Biochemist: The target is the UPF0122 protein GX001_03695 from an Acholeplasmataceae bacterium: MLRKLEKYNNLFDVYQKLLTEKQSNYFKMYYQKDYSLQEIADYYHVSRNAVYDQLKKTIAKLSDLEEKLKIVFKNEYRWHQYQRYLETKDEKYLKKMIEMEDENGI

The starting design is an 83-residue minibinder: SSNFDEKEAMNIIDKKMGQLLLLSVDPELTPDEAILFRLLVEAMKKIENGEVSEERKEEILKALIEAIKGNTEYFDEVEKLIN

Folding the sequences together gives this model.
């Protein structure tokens, strides 16, 4: 569970501009600020079920965006290759890092 | 019944639903988790929509809490209570 929450927080940090303001606020309040579904519903004057439906849509959208764009994966891959370069001084790891960026313009 | 804290039960349920939601997108749910997730979603929708009496609501919440604890015997009880 902790690793899954970390994954979706990373996806959120990268992709939140592609979410509606409602989706972004609900995700923050629920997964980052530990508000319950009912507390969020009360705050925004909506049903608990409406909050749940928006969270479901947000999680699905974050997953779909990463599947298609892979920005978080590519950032982690480049970071890992850079760490291997620092440990080994082998330039092949810098090449791998650059190749990933050139392919996708990140 | 006098010791039952409905607000705390609903908070526990809300947290469990959010946890299972994250797992369900990557189809990592075990069979028991998949059943629990469906029951949580269906039961809480019926409660919010007024489709169960207030007396039935407490029974459902108690059964869901036991199911969350891992007592899979309560899956059938929740099914009966919501249908």

How does it sit?

Structural biologist: Mostly along its first helix. Binder L21, L22 and V25 meet a largely nonpolar patch around target I59, with D14 near target R48 on one side, and D26 and E28 pairing with target lysines on the other. The second helix reaches target S47, R48, N49 and Y52. Every structure and outcome here is a computer prediction, with no laboratory measurement behind it.

Biochemist: We call the best design so far the reference. The first trial is E48->K, in the second helix. The glutamate lies against target S47, R48 and N49, hydrogen bonding to the backbone of the last two. Which binds more strongly, variant or reference?

Structural biologist: The reference, by prediction. The variant has no reliable placement. Lysine cannot accept hydrogen bonds from backbone NH groups, and its charge may be unwelcome beside target R48.

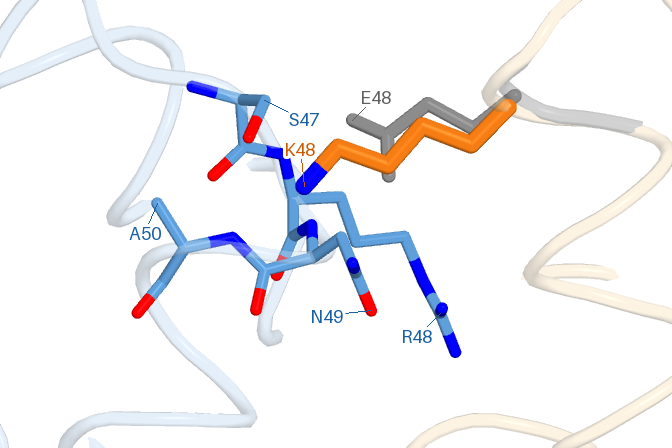
E48->K laid onto the earlier pose near target S47, R48 and N49, with the old side chain gray, the new one orange and target residues blue. Throughout, dashed lines are the polar contacts of just the one model drawn; some don't hold up in repeat predictions, and the text doesn't count them.

Biochemist: In the first helix, L22 nestles among target K4, L5, Y8, Y31 and I59. Does L22->S leave the target more firmly bound?

Structural biologist: No, less firmly in the prediction, and its position is uncertain. A small, polar serine probably leaves that hydrophobic pocket unfilled.

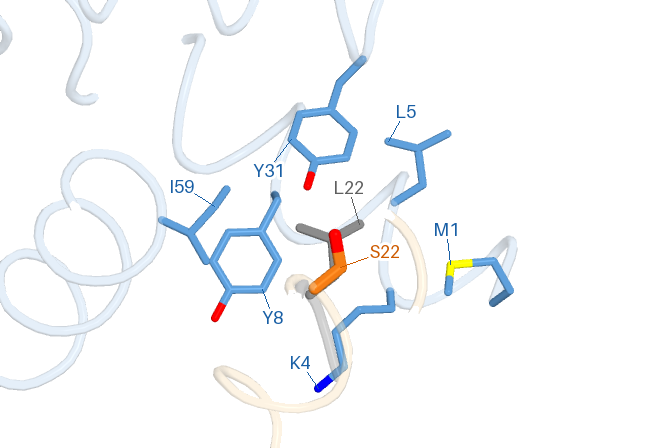
L22->S laid onto the earlier pose among target K4, L5, Y8, Y31 and I59.

Biochemist: Its neighbor L23 touches target M1 and K4. Which way, if any, does L23->I move binding?

Structural biologist: Downward, as modelled, with no dependable pose. Isoleucine branches closer to the backbone and suits helices less well, which could matter, but the contacts don't explain the result.

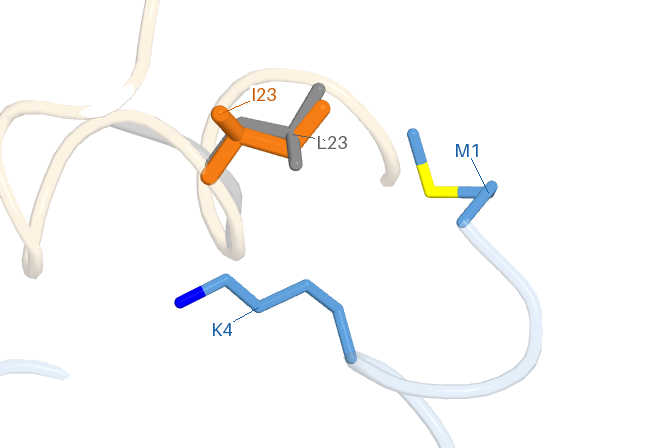
L23->I beside target M1 and K4.

Biochemist: Back to E48 and its hydrogen bonds to the backbone of target R48 and N49. Is E48->A a gain or a loss?

Structural biologist: A predicted loss, again without a settled arrangement. Alanine brings no positive charge, so repulsion cannot account for both substitutions. Losing the carboxylate is the likelier shared cause.

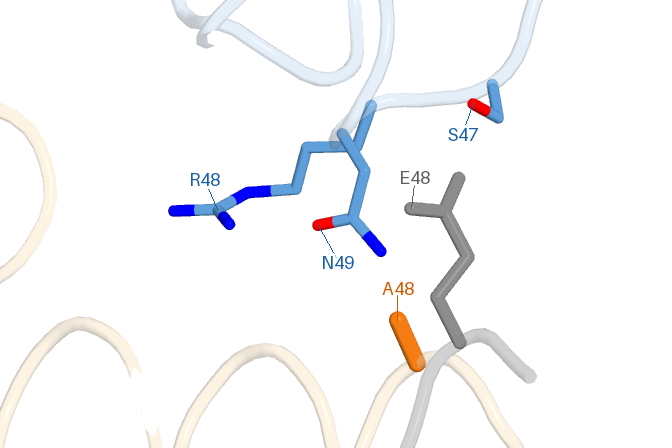
E48->A beside target S47, R48 and N49.

Biochemist: D26, ending the first helix, forms salt bridges with target K4 and K7. How does D26->N rank against the reference?

Structural biologist: The reference is expected to bind more strongly, and the variant can't be placed with confidence. Asparagine keeps nearly the same shape but is neutral, suggesting that those lysines need a negative partner.

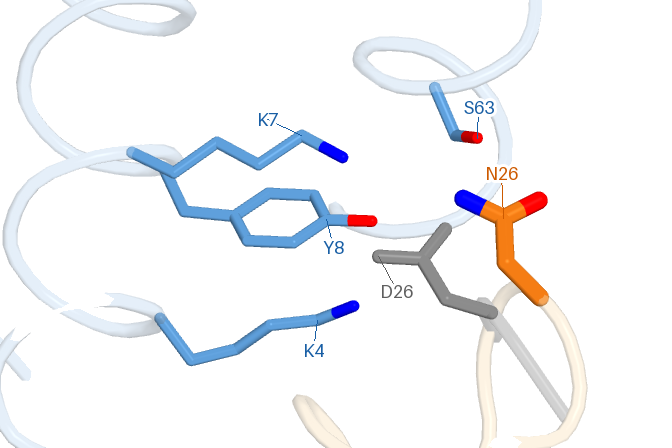
D26->N near target K4, K7, Y8 and S63.

Biochemist: D14, in the first helix, pairs with target R48, touches S36 and L37, and hydrogen bonds to the backbone of L37 and Q38. Its own backbone bonds to target Y30. I'm curious whether D14->E gives a firmer hold.

Structural biologist: No, the computed hold is weaker and the pose doubtful. The charge survives, so geometry is the suspect: an extra methylene may carry the carboxylate past its partners.

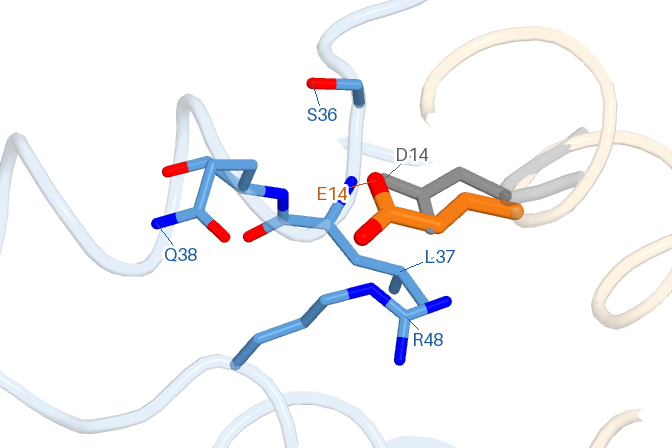
D14->E laid onto the earlier pose near target S36, L37, Q38 and R48.

Biochemist: V41, in the second helix, rests against target Y52. In what direction does V41->A take binding?

Structural biologist: Upward, by prediction, so this becomes the reference. Alanine only grazes Y52, but binder L21 now reaches that ring, and V25 meets target Y8 and S63. Binder D14 loses target S36 and Q38, and binder K15 loses its salt bridge to target D34. Perhaps the smaller, helix-friendly residue lets the surfaces settle together better.

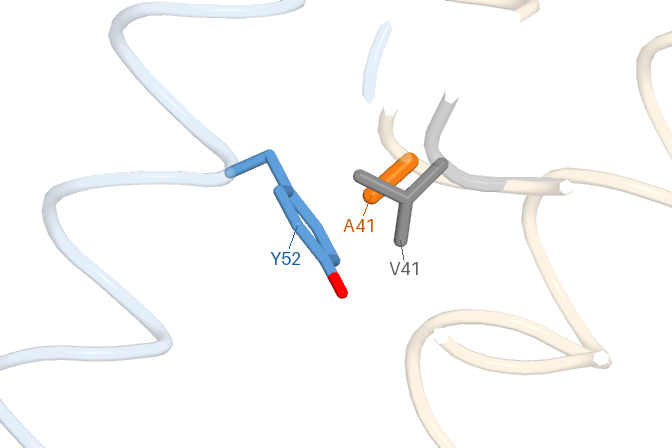
V41->A beside target Y52.

Biochemist: P27, in the loop after the first helix, makes no lasting contact with the target. Gain or loss for P27->G?

Structural biologist: A large predicted gain, and it joins A41 in the reference. Glycine has no steady contact either. Binder D14 recovers target S36 and Q38, and L21 engages I59, while the recent L21 and V25 contacts with target Y52, Y8 and S63 fade. Replacing rigid proline may relax the loop between the acidic D26 and E28, though the contacts alone don't explain so big an effect.

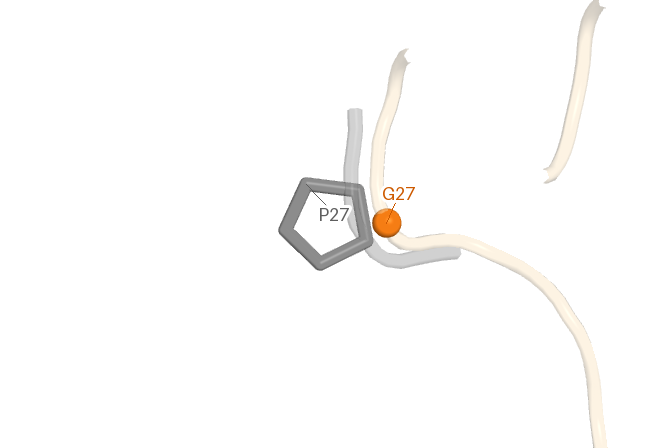
P27->G, with no target residue close enough to be drawn.

Biochemist: L21, in the first helix, lies against target L55, K56 and I59. Which is stronger, L21->Q or the reference?

Structural biologist: The reference, by a wide predicted margin. The binder shifts, and glutamine sits against target Y52 instead. Hydrogen bonds appear elsewhere, including binder N11 to target E39, but D14 loses target Y30 and L37, and M17 leaves Y52. A polar amide probably suits leucine's greasy site poorly, and the new bonds don't seem to compensate.

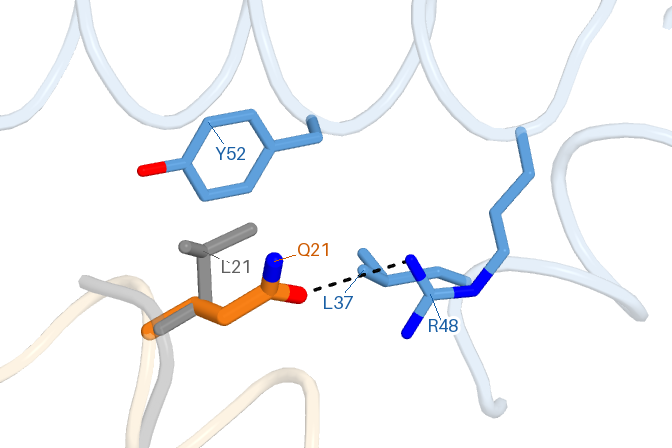
L21->Q near target L37, R48 and Y52, with the old binder laid onto the new pose.

Biochemist: A turn earlier, M17 leans on target Y52 and makes a backbone hydrogen bond with it. Is the target held more firmly with M17->Q?

Structural biologist: Yes, more firmly in the prediction, so Q17 is carried forward too. Glutamine keeps touching Y52, without that backbone bond, and hydrogen bonds to target R48. Binder L21 and A41 gain contact with Y52 and V25 with target A60, while L21 leaves target L55 and D14 loses its bond to Q38. This spot borders both a ring and a charge, so a long side chain with a polar tip plausibly serves both.

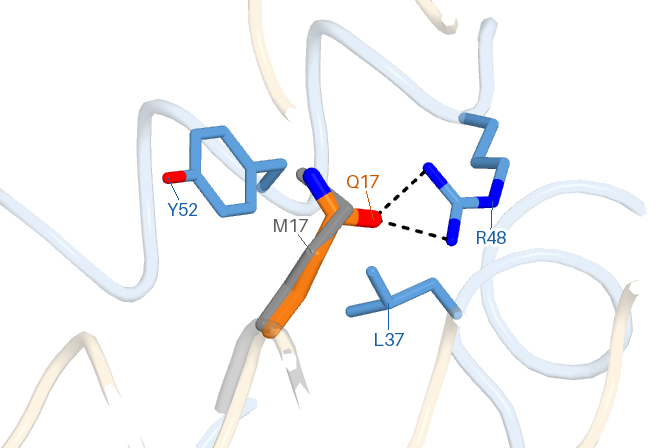
M17->Q near target L37, R48 and Y52.

Biochemist: D14 still engages target Y30, S36 and L37 and forms its salt bridge with R48. Where does D14->L move binding?

Structural biologist: Sharply downward, as computed, leaving no trustworthy pose. Leucine can neither pair with arginine nor accept a hydrogen bond through its side chain. Together with the glutamate result, this suggests the site needs both aspartate's charge and its short reach.

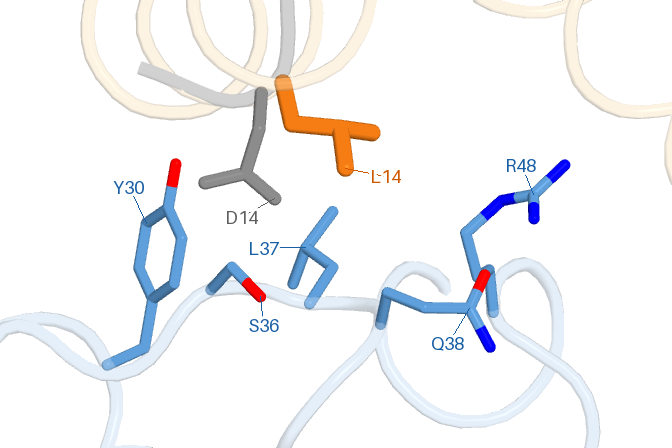
D14->L among target Y30, S36, L37, Q38 and R48.

Biochemist: M10, early in the first helix, just brushes target R48. Is M10->R a gain or a loss?

Structural biologist: Neither; predicted binding is about the same, and we keep the reference. Arginine finds no steady partner, and binder L21 loses contact with target I59. Position 10 is probably peripheral enough for the new charge to stay in solvent.

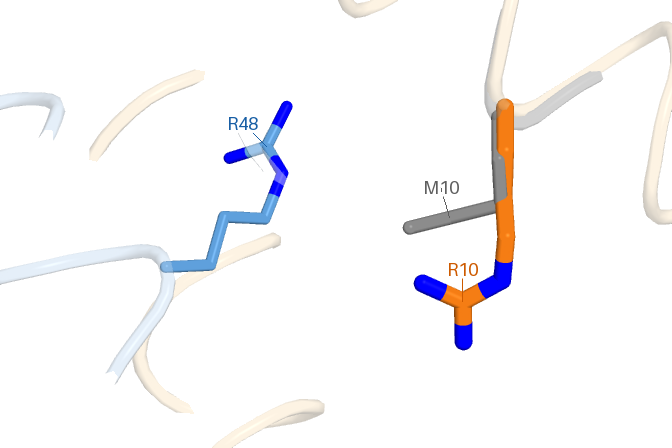
M10->R near target R48.

Biochemist: G18, midway along the first helix, hydrogen bonds through its backbone to target Y30 and Y31. Rank G18->S against the reference.

Structural biologist: The reference is predicted to be far stronger. Serine hydrogen bonds to both tyrosines and presses against Y30. Binder M10 and M44 gain contacts with target R48 and N49, respectively, but D14 loses target S36 and its salt bridge, and L22 loses target L5. Even a small side chain may wedge the helix away from its other partners.

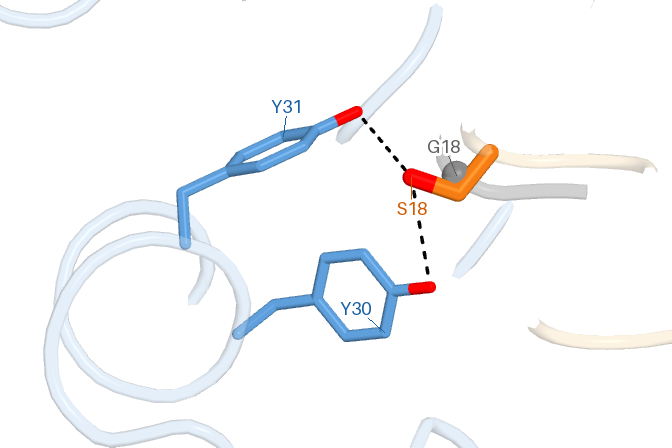
G18->S beside target Y30 and Y31.

Biochemist: L22 remains in its pocket of target K4, L5, Y8, Y31 and I59. Does L22->R tighten the hold?

Structural biologist: No, the modelled hold is far weaker, with no convincing placement. Arginine has bulk, but would probably bury a positive charge among nonpolar groups, next to target K4.

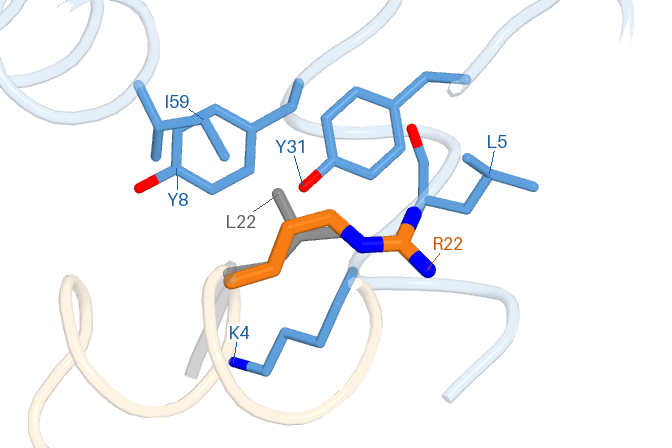
L22->R among target K4, L5, Y8, Y31 and I59.

Biochemist: With the same leucine and the same pocket, which way does L22->F move binding?

Structural biologist: It stays about level in the prediction, so the reference keeps leucine. Phenylalanine touches the same target residues, and binder L21 regains target L55. Given serine and arginine, the pocket seems to want hydrophobic bulk, with some latitude in shape.

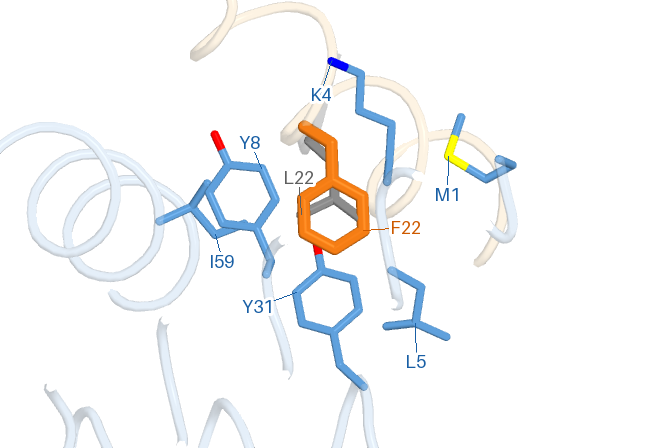
L22->F among target M1, K4, L5, Y8, Y31 and I59.

Biochemist: Return to G18, with its backbone bonds to target Y30 and Y31. Is G18->Q a gain or a loss?

Structural biologist: A large predicted loss. Glutamine keeps those bonds, adds one to the backbone of Y30 and lies against both tyrosines, so the contacts themselves don't explain the drop. Since serine also fares badly, I infer that the close approach allowed by glycine matters more than added contacts.

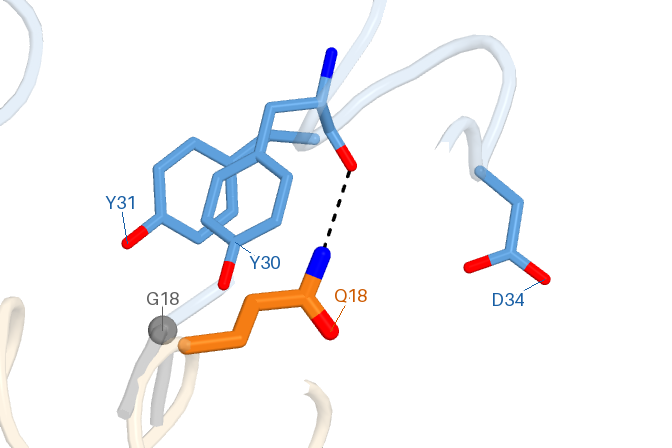
G18->Q near target Y30, Y31 and D34.

Biochemist: Which design is best overall?

Structural biologist: The one carrying V41->A, P27->G and M17->Q. It is predicted to bind far better than the start, with a confidently modelled interface. Its sequence is: SSNFDEKEAMNIIDKKQGQLLLLSVDGELTPDEAILFRLLAEAMKKIENGEVSEERKEEILKALIEAIKGNTEYFDEVEKLIN

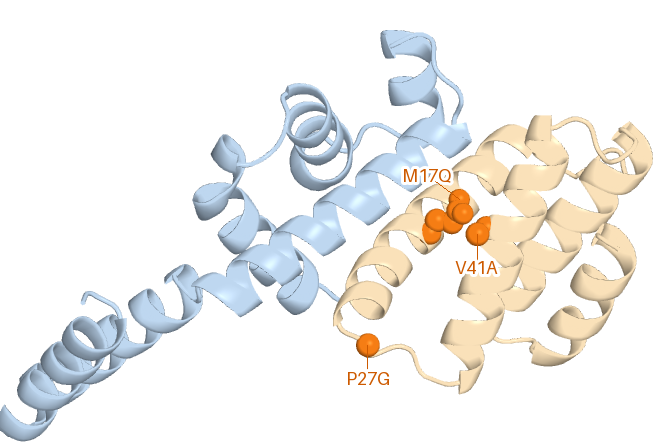
The whole final complex, target pale blue and binder pale orange, with side chains that differ from the start as orange spheres.

Biochemist: So what does this target want from a binder?

Structural biologist: The predictions favor a helix with a hydrophobic center and acidic flanks. Binder position 22 wants leucine or phenylalanine for the pocket around target L5, Y8, Y31 and I59. Leucine is preferred to glutamine at 21 and to isoleucine at 23, and glycine suits 18, against target Y30 and Y31.

Around that center, they favor aspartate at 14 for target R48 and the L37 backbone, aspartate at 26 for target K4 and K7, and glutamate at 48 for the backbone around target N49. Glutamine at 17 serves both target R48 and Y52. Alanine at 41 and glycine at 27 help, probably indirectly, while position 10 tolerates arginine.

They argue against polar residues at 21 or 22, adding a side chain at 18, lengthening D14, and removing the negative charge at 14, 26 or 48.